Ranking antibody variants against a fungal molybdopterin synthase sulfur carrier subunit

This site on the molybdopterin synthase sulfur carrier subunit from Agaricomycetes puts acidic side chains right next to exposed hydrophobic ones. Covering greasy surface is favorable, but taking water away from a carboxylate is costly, and a binder has to handle both within one footprint.

The target sequence: MSITPQHTTEITVLYFAGASTATGLSSQQIQLPAPPSEPFKLSQLSALLVSLHPATNISKVLETSQWSVDAEMVDDPNAVVLKGGEEVAIIPPVSGG

The starting antibody Fv: VH: QVQLQESGPGLVKPSETLSLTCTVSGFSVRAWSLHWVRQAPGKGLEWLGVIREDGRTSYNTPFTSRLTISVDTSKNQFSLKLSSVTAADTAVYYCARSGGRDGDHWGQGTLVTVSS VL: EIVLTQSPDFQSVTPKEKVTITCRASQSVDPSLHWYQQKPDQSPKLLIKHAKMLMSGIPSRFSGSGSGTDFTLTINSLEAEDAATYYCQQSFSSLWTFGQGTKLEIK

Computed backbone of the complex, before any changes:
């Protein structure tokens, strides 16, 4: 009946290593919160992912993980604005012990 | 449609500065990380450096004293300057934008020869 | 510096055969290991990102595998158009590196 516009701020999250184990997922399409009156920064994604996976230890994994956006490693998540269409990879540290 | 194209002199004398410009269309230089990569004749790919959306740069270690990457947002261009060149700097130079799901985009490359 | 070492440097292959190319990193780069194809007189083209993720438009005969320090690019049934040089590349560090390349030719 009605045609609902698709969210323009949808991203894809890729889960690797401990992040995949914690969530049980290899990837997830996520709609960023609306309204877009303020920019949604990559640094805010951590809290959103925790809210989407409340019965897991993803928060601990995220604390020590690196981030990649569109195959580029991110030095400062506060400097990255997510505008929709990005692939965001969560890359936990590789530990020998 | 995304396009990148390198331009600049094809011949540079030793000890001078190699200067190249990458002109882009189909996207803004302010919105993406932008890279320079080179390839000496018959050799492999060598990453030179990147300029990010916020203007920060990272350079491959051998080039940190000689390389400058900069952006000109008004012309939708970014550029490379490599000082004190020698014959070892003879190569095809590529500008590139890394991409997400649909892949990356590279210029066609431009040969720069360093010769007396 | 993270060094990527490919094997072999060169391989001459009959069409329809399976080809494997390996890339060994001097330290773990998992999962930020990517594969490029470069045909003569052309720019490099991204085939596989994050070790295993095939890019849109790349034929399914290409696949990537591996983790940690050891990665493999496989072409399951070589086509004549696959004659090219293949490079692995890591983006785990802000300082990218490429492997030395593997040249494939058709017999």
């Amino acid at each position: 009946m009605s045609i609902t516009p698709q969210h323009t701020t949808e991203i894809t999250v890729l889960y690797f290593a401990g992040a995949s184990t914690a969530t049980g997922l290899s990837s997830q399409q996520i709609q960023l919160p609306a309204p877009p009156s303020e920019p949604f920064k990559l640094s805010q994604l951590s809290a959103l992912l925790v809210s989407l996976h409340p019965a897991t230890n993803i928060s601990k994994v995220l604390e020590t993980s690196q981030w990649s956006v569109d195959a580029e490693m991110v030095d400062d998540p506060n400097a990255v604005v997510l505008k929709g269409g990005e692939e965001v990879a969560i890359i936990p540290p590789v530990s020998g012990g | 449609q995304v396009q990148l194209q390198e331009s600049g002199p094809g011949l540079v004398k030793p000890s001078e500065t190699l200067s190249l410009t990458c002109t882009v269309s189909g996207f803004s230089v302010r919105a993406w990380s932008l890279h320079w990569v080179r390839q000496a004749p018959g050799k492999g790919l060598e990453w030179l450096g990147v300029i990010r959306e916020d203007g920060r740069t990272s350079y491959n270690t051998p080039f940190t004293s000689r390389l400058t990457i900069s952006v000109d947002t008004s012309k939708n261009q970014f550029s490379l300057k490599l000082s004190s060149v020698t014959a070892a700097d003879t190569a095809v130079y590529y500008c590139a934008r890394s991409g997400g799901r649909d892949g990356d985009h590279w210029g066609q490359g431009t040969l720069v020869t360093v010769s007396s | 510096e993270i060094v990527l070492t490919q094997s072999p440097d060169f391989q001459s292959v009959t069409p329809k055969e399976k080809v494997t190319i390996t890339c060994r990193a001097s330290q773990s780069v998992d999962p930020s290991l990517h594969w490029y194809q470069q045909k003569p007189d052309q720019s490099p083209k991204l085939l596989i990102k994050h070790a295993k993720m095939l890019m849109s438009g790349i034929p399914s005969r290409f696949s990537g595998s591996g983790s940690g320090t050891d990665f493999t690019l496989t072409i399951n049934s070589l086509e004549a158009e696959d004659a090219a040089t293949y490079y692995c590349q890591q983006s785990f560090s802000s300082l990218w590196t490429f492997g030395q390349g593997t040249k494939l030719e058709i017999k």

Numbering runs sequentially along each chain and follows no antibody scheme. All structures and binding effects here come from computation, with nothing measured.

At the start, heavy S33, H35 and S98 gather around target E72, while heavy R56 pairs with target D75. Light K49 pairs with target E87, and light S28, P31, H50 and M53 cover target L14, F16, I91 and V94.

Round 1 is heavy G99→R/light D30→N. Basically, the pair pushes predicted binding downward. The glycine, in CDR-H3, grazes target D70 and A71, and the aspartate, in CDR-L1, grazes target I91 and V94. Arginine sounds attractive near an acid, but the variant has no reliable pose in which to look for a salt bridge.

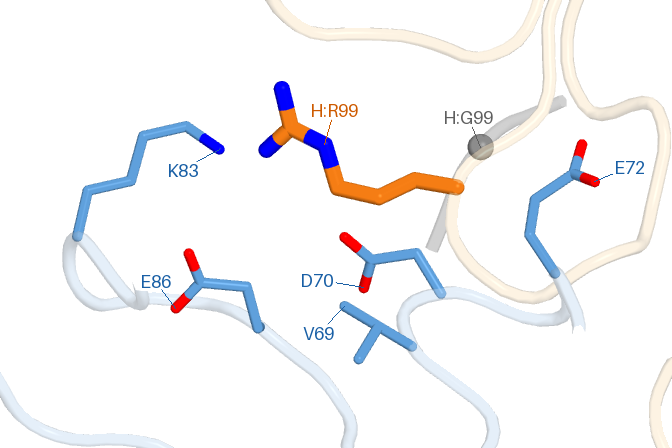
Heavy G99→R laid onto the earlier pose, with the old residue gray, the new one orange and target residues, including D70, E72 and E86, blue. These views use one predicted model apiece and draw its polar contacts as dashes; the text follows the consensus of the predictions, so the two can differ.

Round 2 tries heavy G99→N alone. As far as predicted binding goes, it is detrimental, and the new contacts are uncertain. With both replacements faring poorly, this spot may need glycine's small size or backbone freedom.

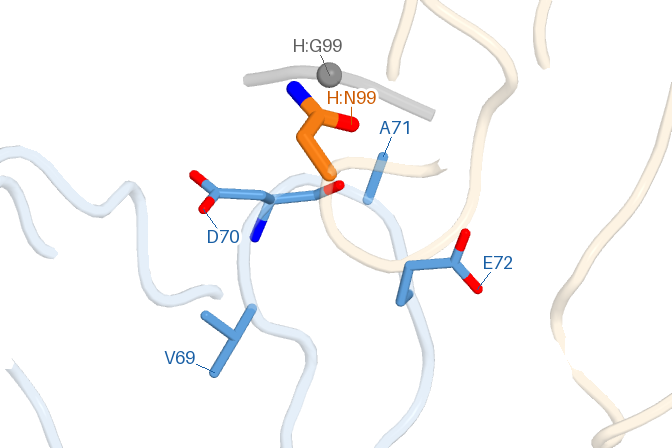
Heavy G99→N laid onto the earlier pose, near target V69, D70, A71 and E72.

In round 3, introducing heavy S98→G/light M53→F lowers predicted affinity. Glycine removes the CDR-H3 hydroxyl that hydrogen bonds to target E72, and a rigid ring replaces the flexible CDR-L2 methionine lying against target L14. The variant cannot be placed confidently, so either could be responsible.

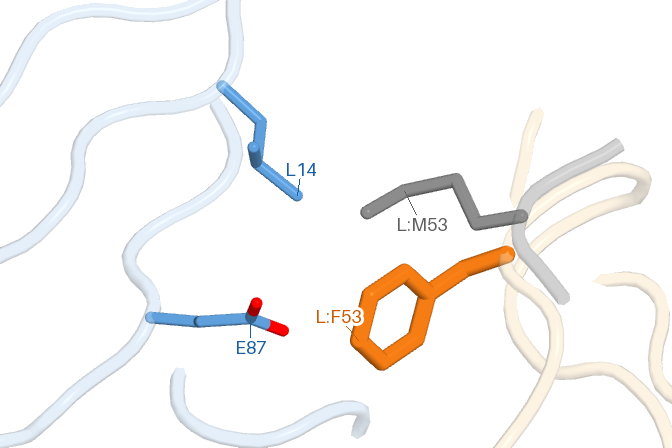
Light M53→F laid onto the earlier pose, beside target L14 and E87.

If you make light F92→L, as in round 4, predicted binding goes down. This CDR-L3 ring only brushes target Q66 and M73, and the leucine's placement is unclear, so the contacts don't explain the loss.

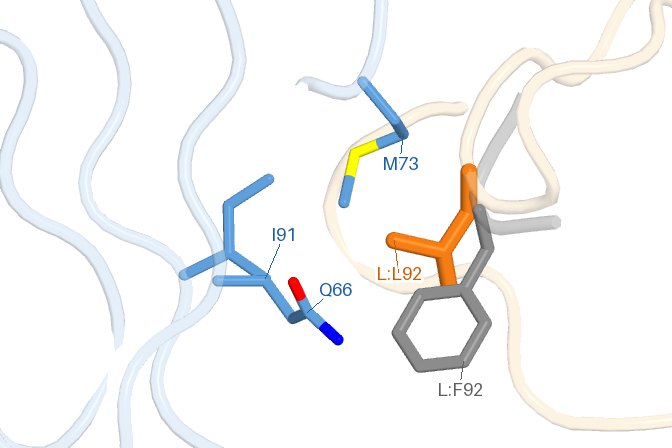
Light F92→L with target Q66, M73 and I91.

Under round 5's heavy S33→N/light K49→Y, modelled binding is worse. The CDR-H1 serine rests against target E72, and the framework lysine forms a salt bridge with target E87. No dependable pose emerges. Tyrosine cannot supply that positive charge, which is a plausible cost, though untested alone.

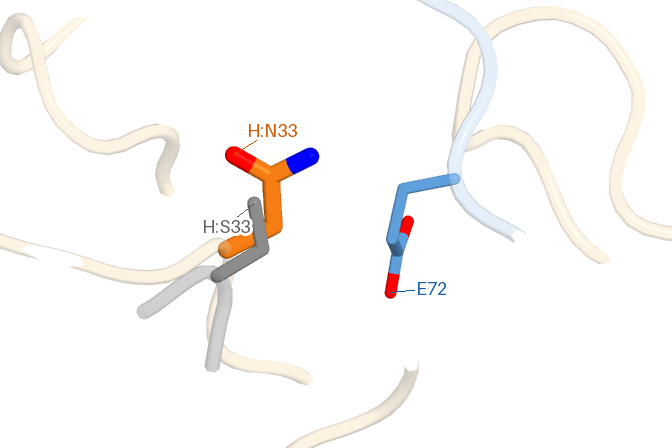
Heavy S33→N laid onto the earlier pose, beside target E72.

In round 6, the heavy G100→T/light M53→F variant shows poorer predicted binding. A branched side chain replaces a CDR-H3 glycine that skims target D70 and E87, and the methionine on target L14 again becomes a ring. Either might crowd the interface, but the geometry is too uncertain to tell.

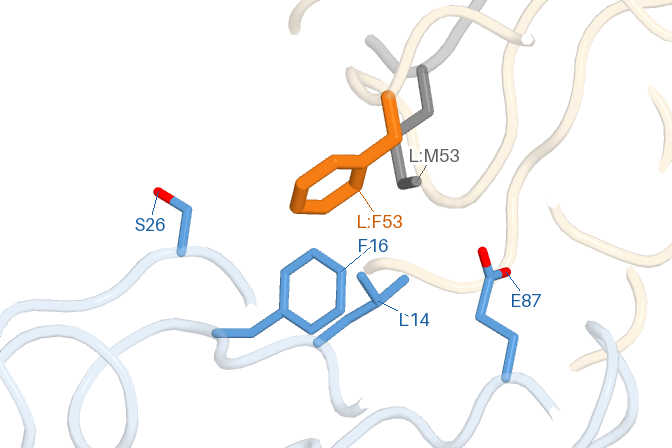
Light M53→F with target L14, F16, S26 and E87.

Round 7 brings heavy D54→Y/light M53→L, which basically pushes computed binding downward. The CDR-H2 aspartate has no lasting target contact, and the variant's pose is unresolved. Every variant replacing light M53 has lost ground, hinting that methionine suits target L14, although each carries a second mutation.

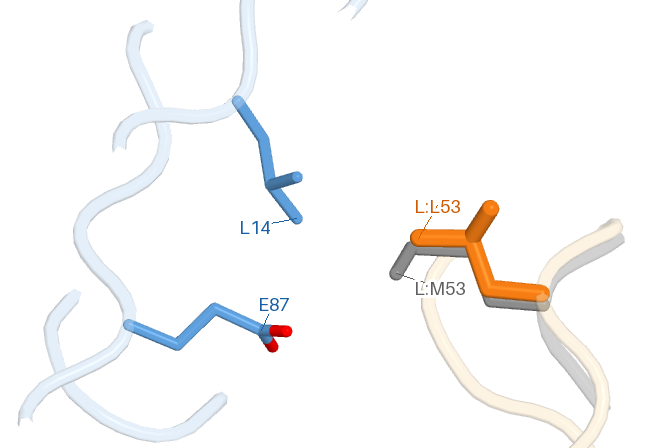
Light M53→L with target L14 and E87.

Round 8 is light S32→M, and as far as predicted binding goes, it is strongly beneficial. The CDR-L1 serine scarcely reaches target M73 and I91, whereas methionine packs against both, plus target S68 and A71. A long, flexible, nonpolar chain probably fills space that serine leaves open. This variant replaces the start as the best design so far.

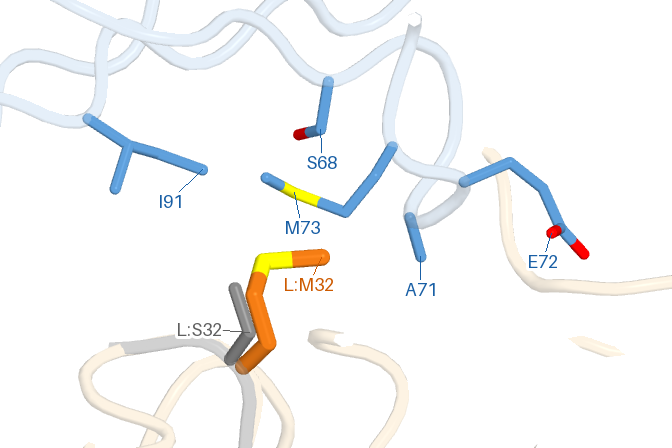
Light S32→M among target S68, A71, M73 and I91.

In round 9, introducing heavy W32→Y/heavy R56→E keeps predicted affinity about level. The CDR-H1 tryptophan leans on target D70, which tyrosine only grazes, and glutamate gives up the CDR-H2 salt bridge to target D75. Neither contact looks essential, but the mutations are not kept.

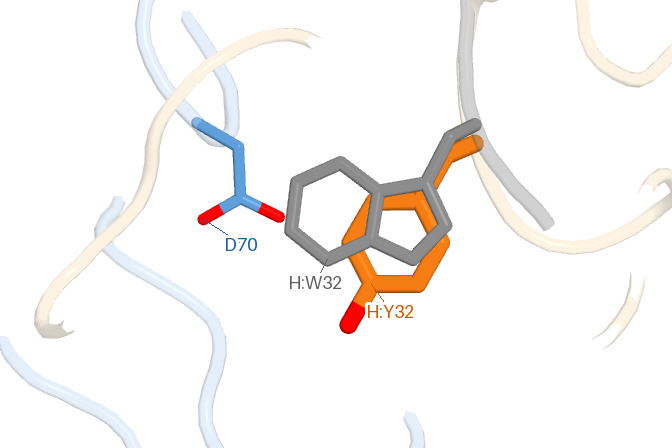
Heavy W32→Y beside target D70.

If you make light P31→N in round 10, predicted binding goes down sharply. This CDR-L1 proline sits against target F16 and I91, and the asparagine variant finds no convincing pose. Proline likely provides both a compact nonpolar surface and a restrained loop shape.

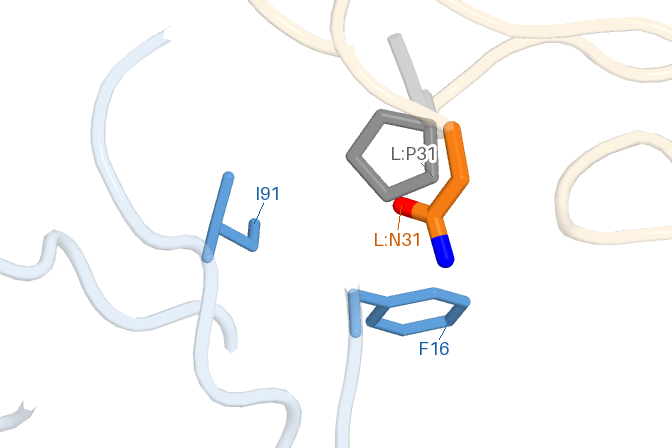
Light P31→N laid onto the earlier pose, beside target F16 and I91.

Under heavy W32→R/heavy R101→L in round 11, modelled binding is better. Arginine at heavy 32 turns tryptophan's packing against target D70 into a salt bridge. In CDR-H3, the old arginine hovers at the edge of several target residues, including T12, D70 and E87, while leucine settles against E87. Charge seems to help where it can actually pair, though the credit cannot be divided. Both mutations join the best design so far.

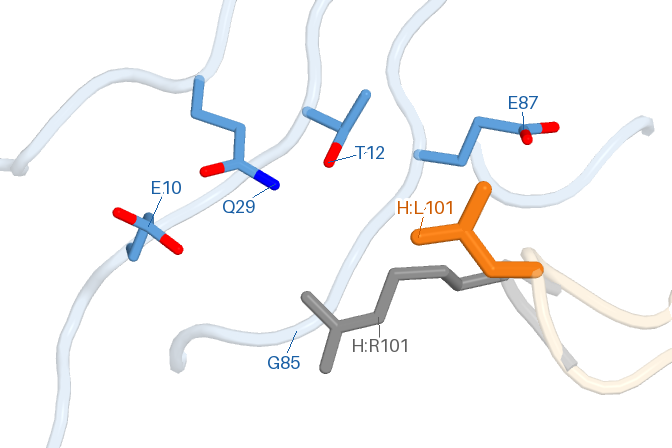
Heavy R101→L with target E10, T12, Q29, G85 and E87.

Round 12's heavy R52→Y/light M32→F variant shows far poorer predicted binding. It removes a CDR-H2 arginine now paired with target D75, along with the methionine nestled among target S68, A71, M73 and I91. Lost charge and an ill-fitting ring are both plausible causes, and there is no trustworthy pose to separate them.

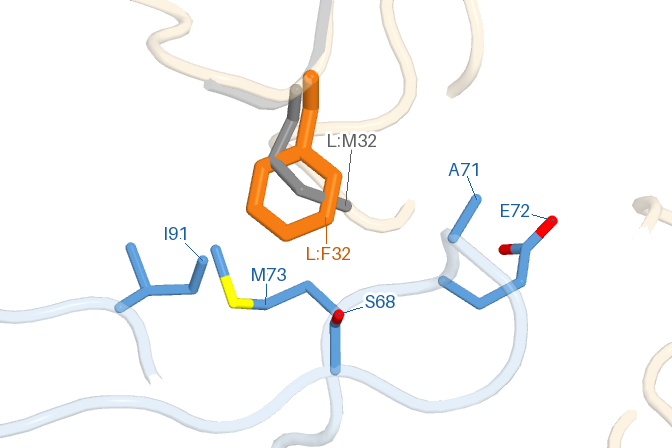
Light M32→F among target S68, A71, E72, M73 and I91.

Round 13 tries heavy R56→L/light P31→Y. Basically, this pushes predicted binding steeply downward. Leucine drops the salt bridge to target D75. Tyrosine keeps target F16 but trades I91 for A17 and V94. New contacts elsewhere don't compensate: heavy R32 pairs with target E86, light D30 meets target I91, and light M32 meets target E72. Since round 9 tolerates losing heavy R56, replacing the proline is the likelier cause.

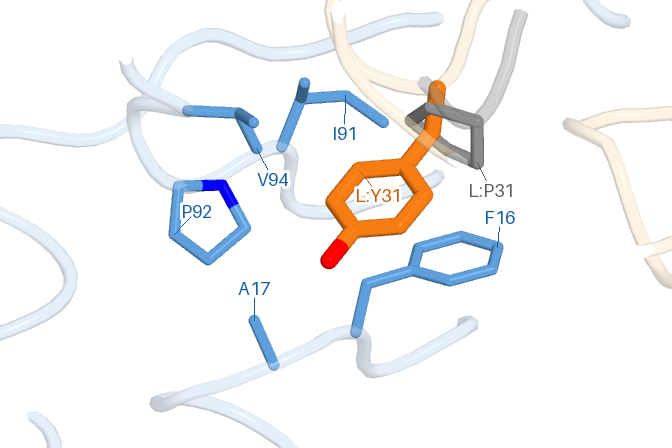
Light P31→Y with target F16, A17, I91 and V94.

Round 14 is heavy S98→R/light S91→F, and for predicted binding the pair is roughly neutral. Arginine exchanges serine's hydrogen bond to target E72 for one to the target A71 backbone, and packs against both residues. Phenylalanine, in CDR-L3, loses light S91's bond to that backbone and covers target A71 and M73. Meanwhile light M32 loses target S68 and A71, and light F92 loses target M73. Gains and losses apparently cancel, and neither mutation is kept.

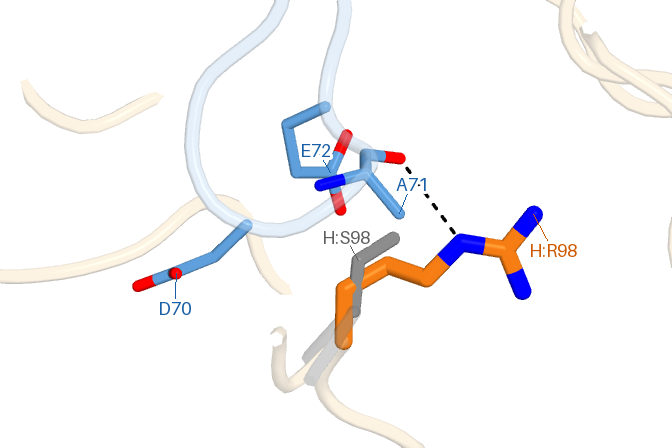
Heavy S98→R with target D70, A71 and E72.

In round 15, introducing heavy S98→A/heavy G100→R lowers expected affinity. Alanine still touches target E72 but cannot hydrogen bond to it, and heavy S33 loses its packing there. Arginine, where glycine hardly reaches the target, adds a salt bridge to target D70 and a hydrogen bond to the target G85 backbone. Heavy R32 also gains a salt bridge to target E86. Poorer support for target E72, or the loss of a flexible glycine, may outweigh those additions.

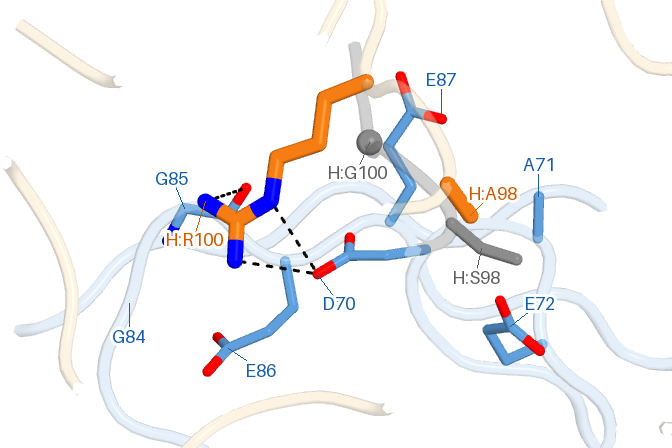
Heavy S98→A/heavy G100→R with target D70, E72, G85 and E86.

If you make heavy A31→D/heavy S98→L, as round 16 does, predicted binding goes up. The CDR-H1 aspartate just reaches target K83, where alanine has no steady contact, and leucine leaves target E72 and only grazes D70. The larger changes are nearby. Heavy H35 loses its hydrogen bond to target E72, heavy S33 switches from packing to hydrogen bonding with it, and heavy R52 now packs against it and forms a salt bridge. Heavy R56 lets go of target D75. Giving E72 a charged partner may explain the gain, though neither mutation is isolated. Both carry forward.

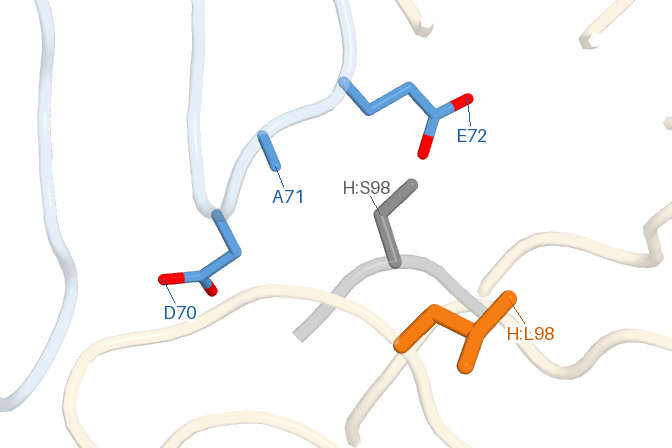
Heavy S98→L with target D70, A71 and E72.

Under round 17's heavy R52→H/light S28→V, computed binding is essentially unaffected. Histidine stays against target E72, with a hydrogen bond replacing the salt bridge. Valine, in CDR-L1, firms up serine's glancing contact with target V94, while heavy L101 slips off target E86. These shifts may offset each other, and the best design so far stands.

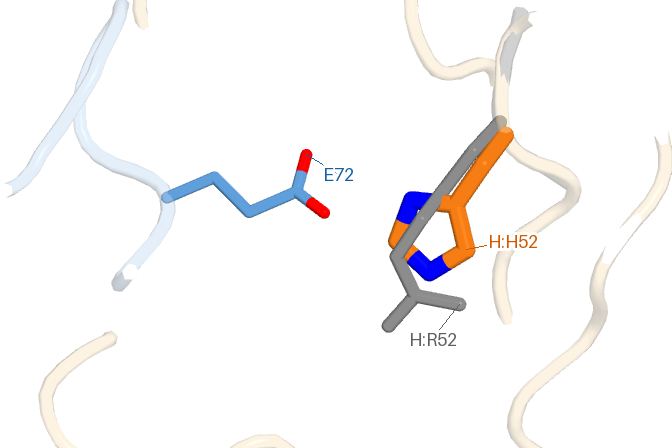
Heavy R52→H beside target E72.

In round 18, the heavy R32→K/light M32→F variant shows much poorer predicted binding. Lysine keeps the salt bridge to target D70 but lacks arginine's packing. Phenylalanine touches the same target residues as methionine, yet light P31 loses target I91. The ring may be displacing its neighbor, which would fit round 12, but these modest contact changes don't fully explain so large a drop.

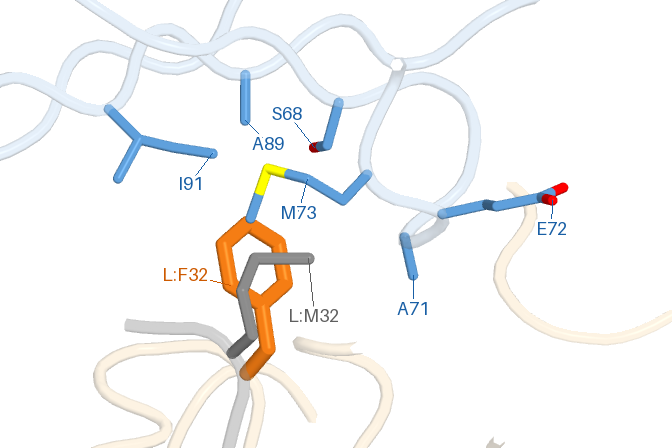
Light M32→F among target S68, A71, M73, A89 and I91.

The best design overall comes from round 16 and is predicted to bind far better than the start. It carries light S32→M and heavy A31→D/W32→R/S98→L/R101→L.

Its sequence: VH: QVQLQESGPGLVKPSETLSLTCTVSGFSVRDRSLHWVRQAPGKGLEWLGVIREDGRTSYNTPFTSRLTISVDTSKNQFSLKLSSVTAADTAVYYCARLGGLDGDHWGQGTLVTVSS VL: EIVLTQSPDFQSVTPKEKVTITCRASQSVDPMLHWYQQKPDQSPKLLIKHAKMLMSGIPSRFSGSGSGTDFTLTINSLEAEDAATYYCQQSFSSLWTFGQGTKLEIK

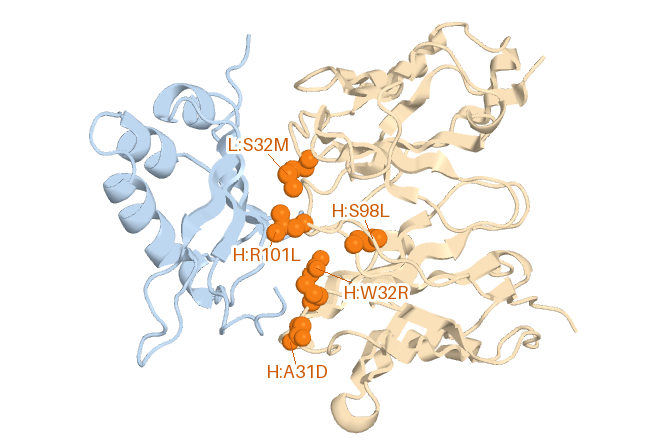
The whole final complex, with the target pale blue, the binder pale orange and side chains that differ from the start as orange spheres.

On the hydrophobic side of this target, the predictions favor a compact proline at light 31 against target F16 and I91, and a flexible methionine at light 32 across target S68, A71, M73 and I91. Single mutations support both choices. Around them, the favored design keeps light H50 and M53 on target L14, light F92 on target M73, light S91 bonded to the target A71 backbone, and light K49 paired with target E87.

On the acidic side, they favor well-placed partners: arginine at heavy 32 for target D70, hydrogen bond donors at heavy 33 and 52 for target E72, and leucine at heavy 101 against target T12, E86 and E87. Heavy D31 and L98 accompany that arrangement while making little contact themselves. These preferences come from paired mutations, so they are less certain individually.

The predictions argue against replacing light P31 or heavy G99 and, more tentatively, against phenylalanine at light 32 or 53 and larger residues at heavy 100. They also give no support to adding arginine just because the surface is acidic, since a variant can gain salt bridges and still rank lower.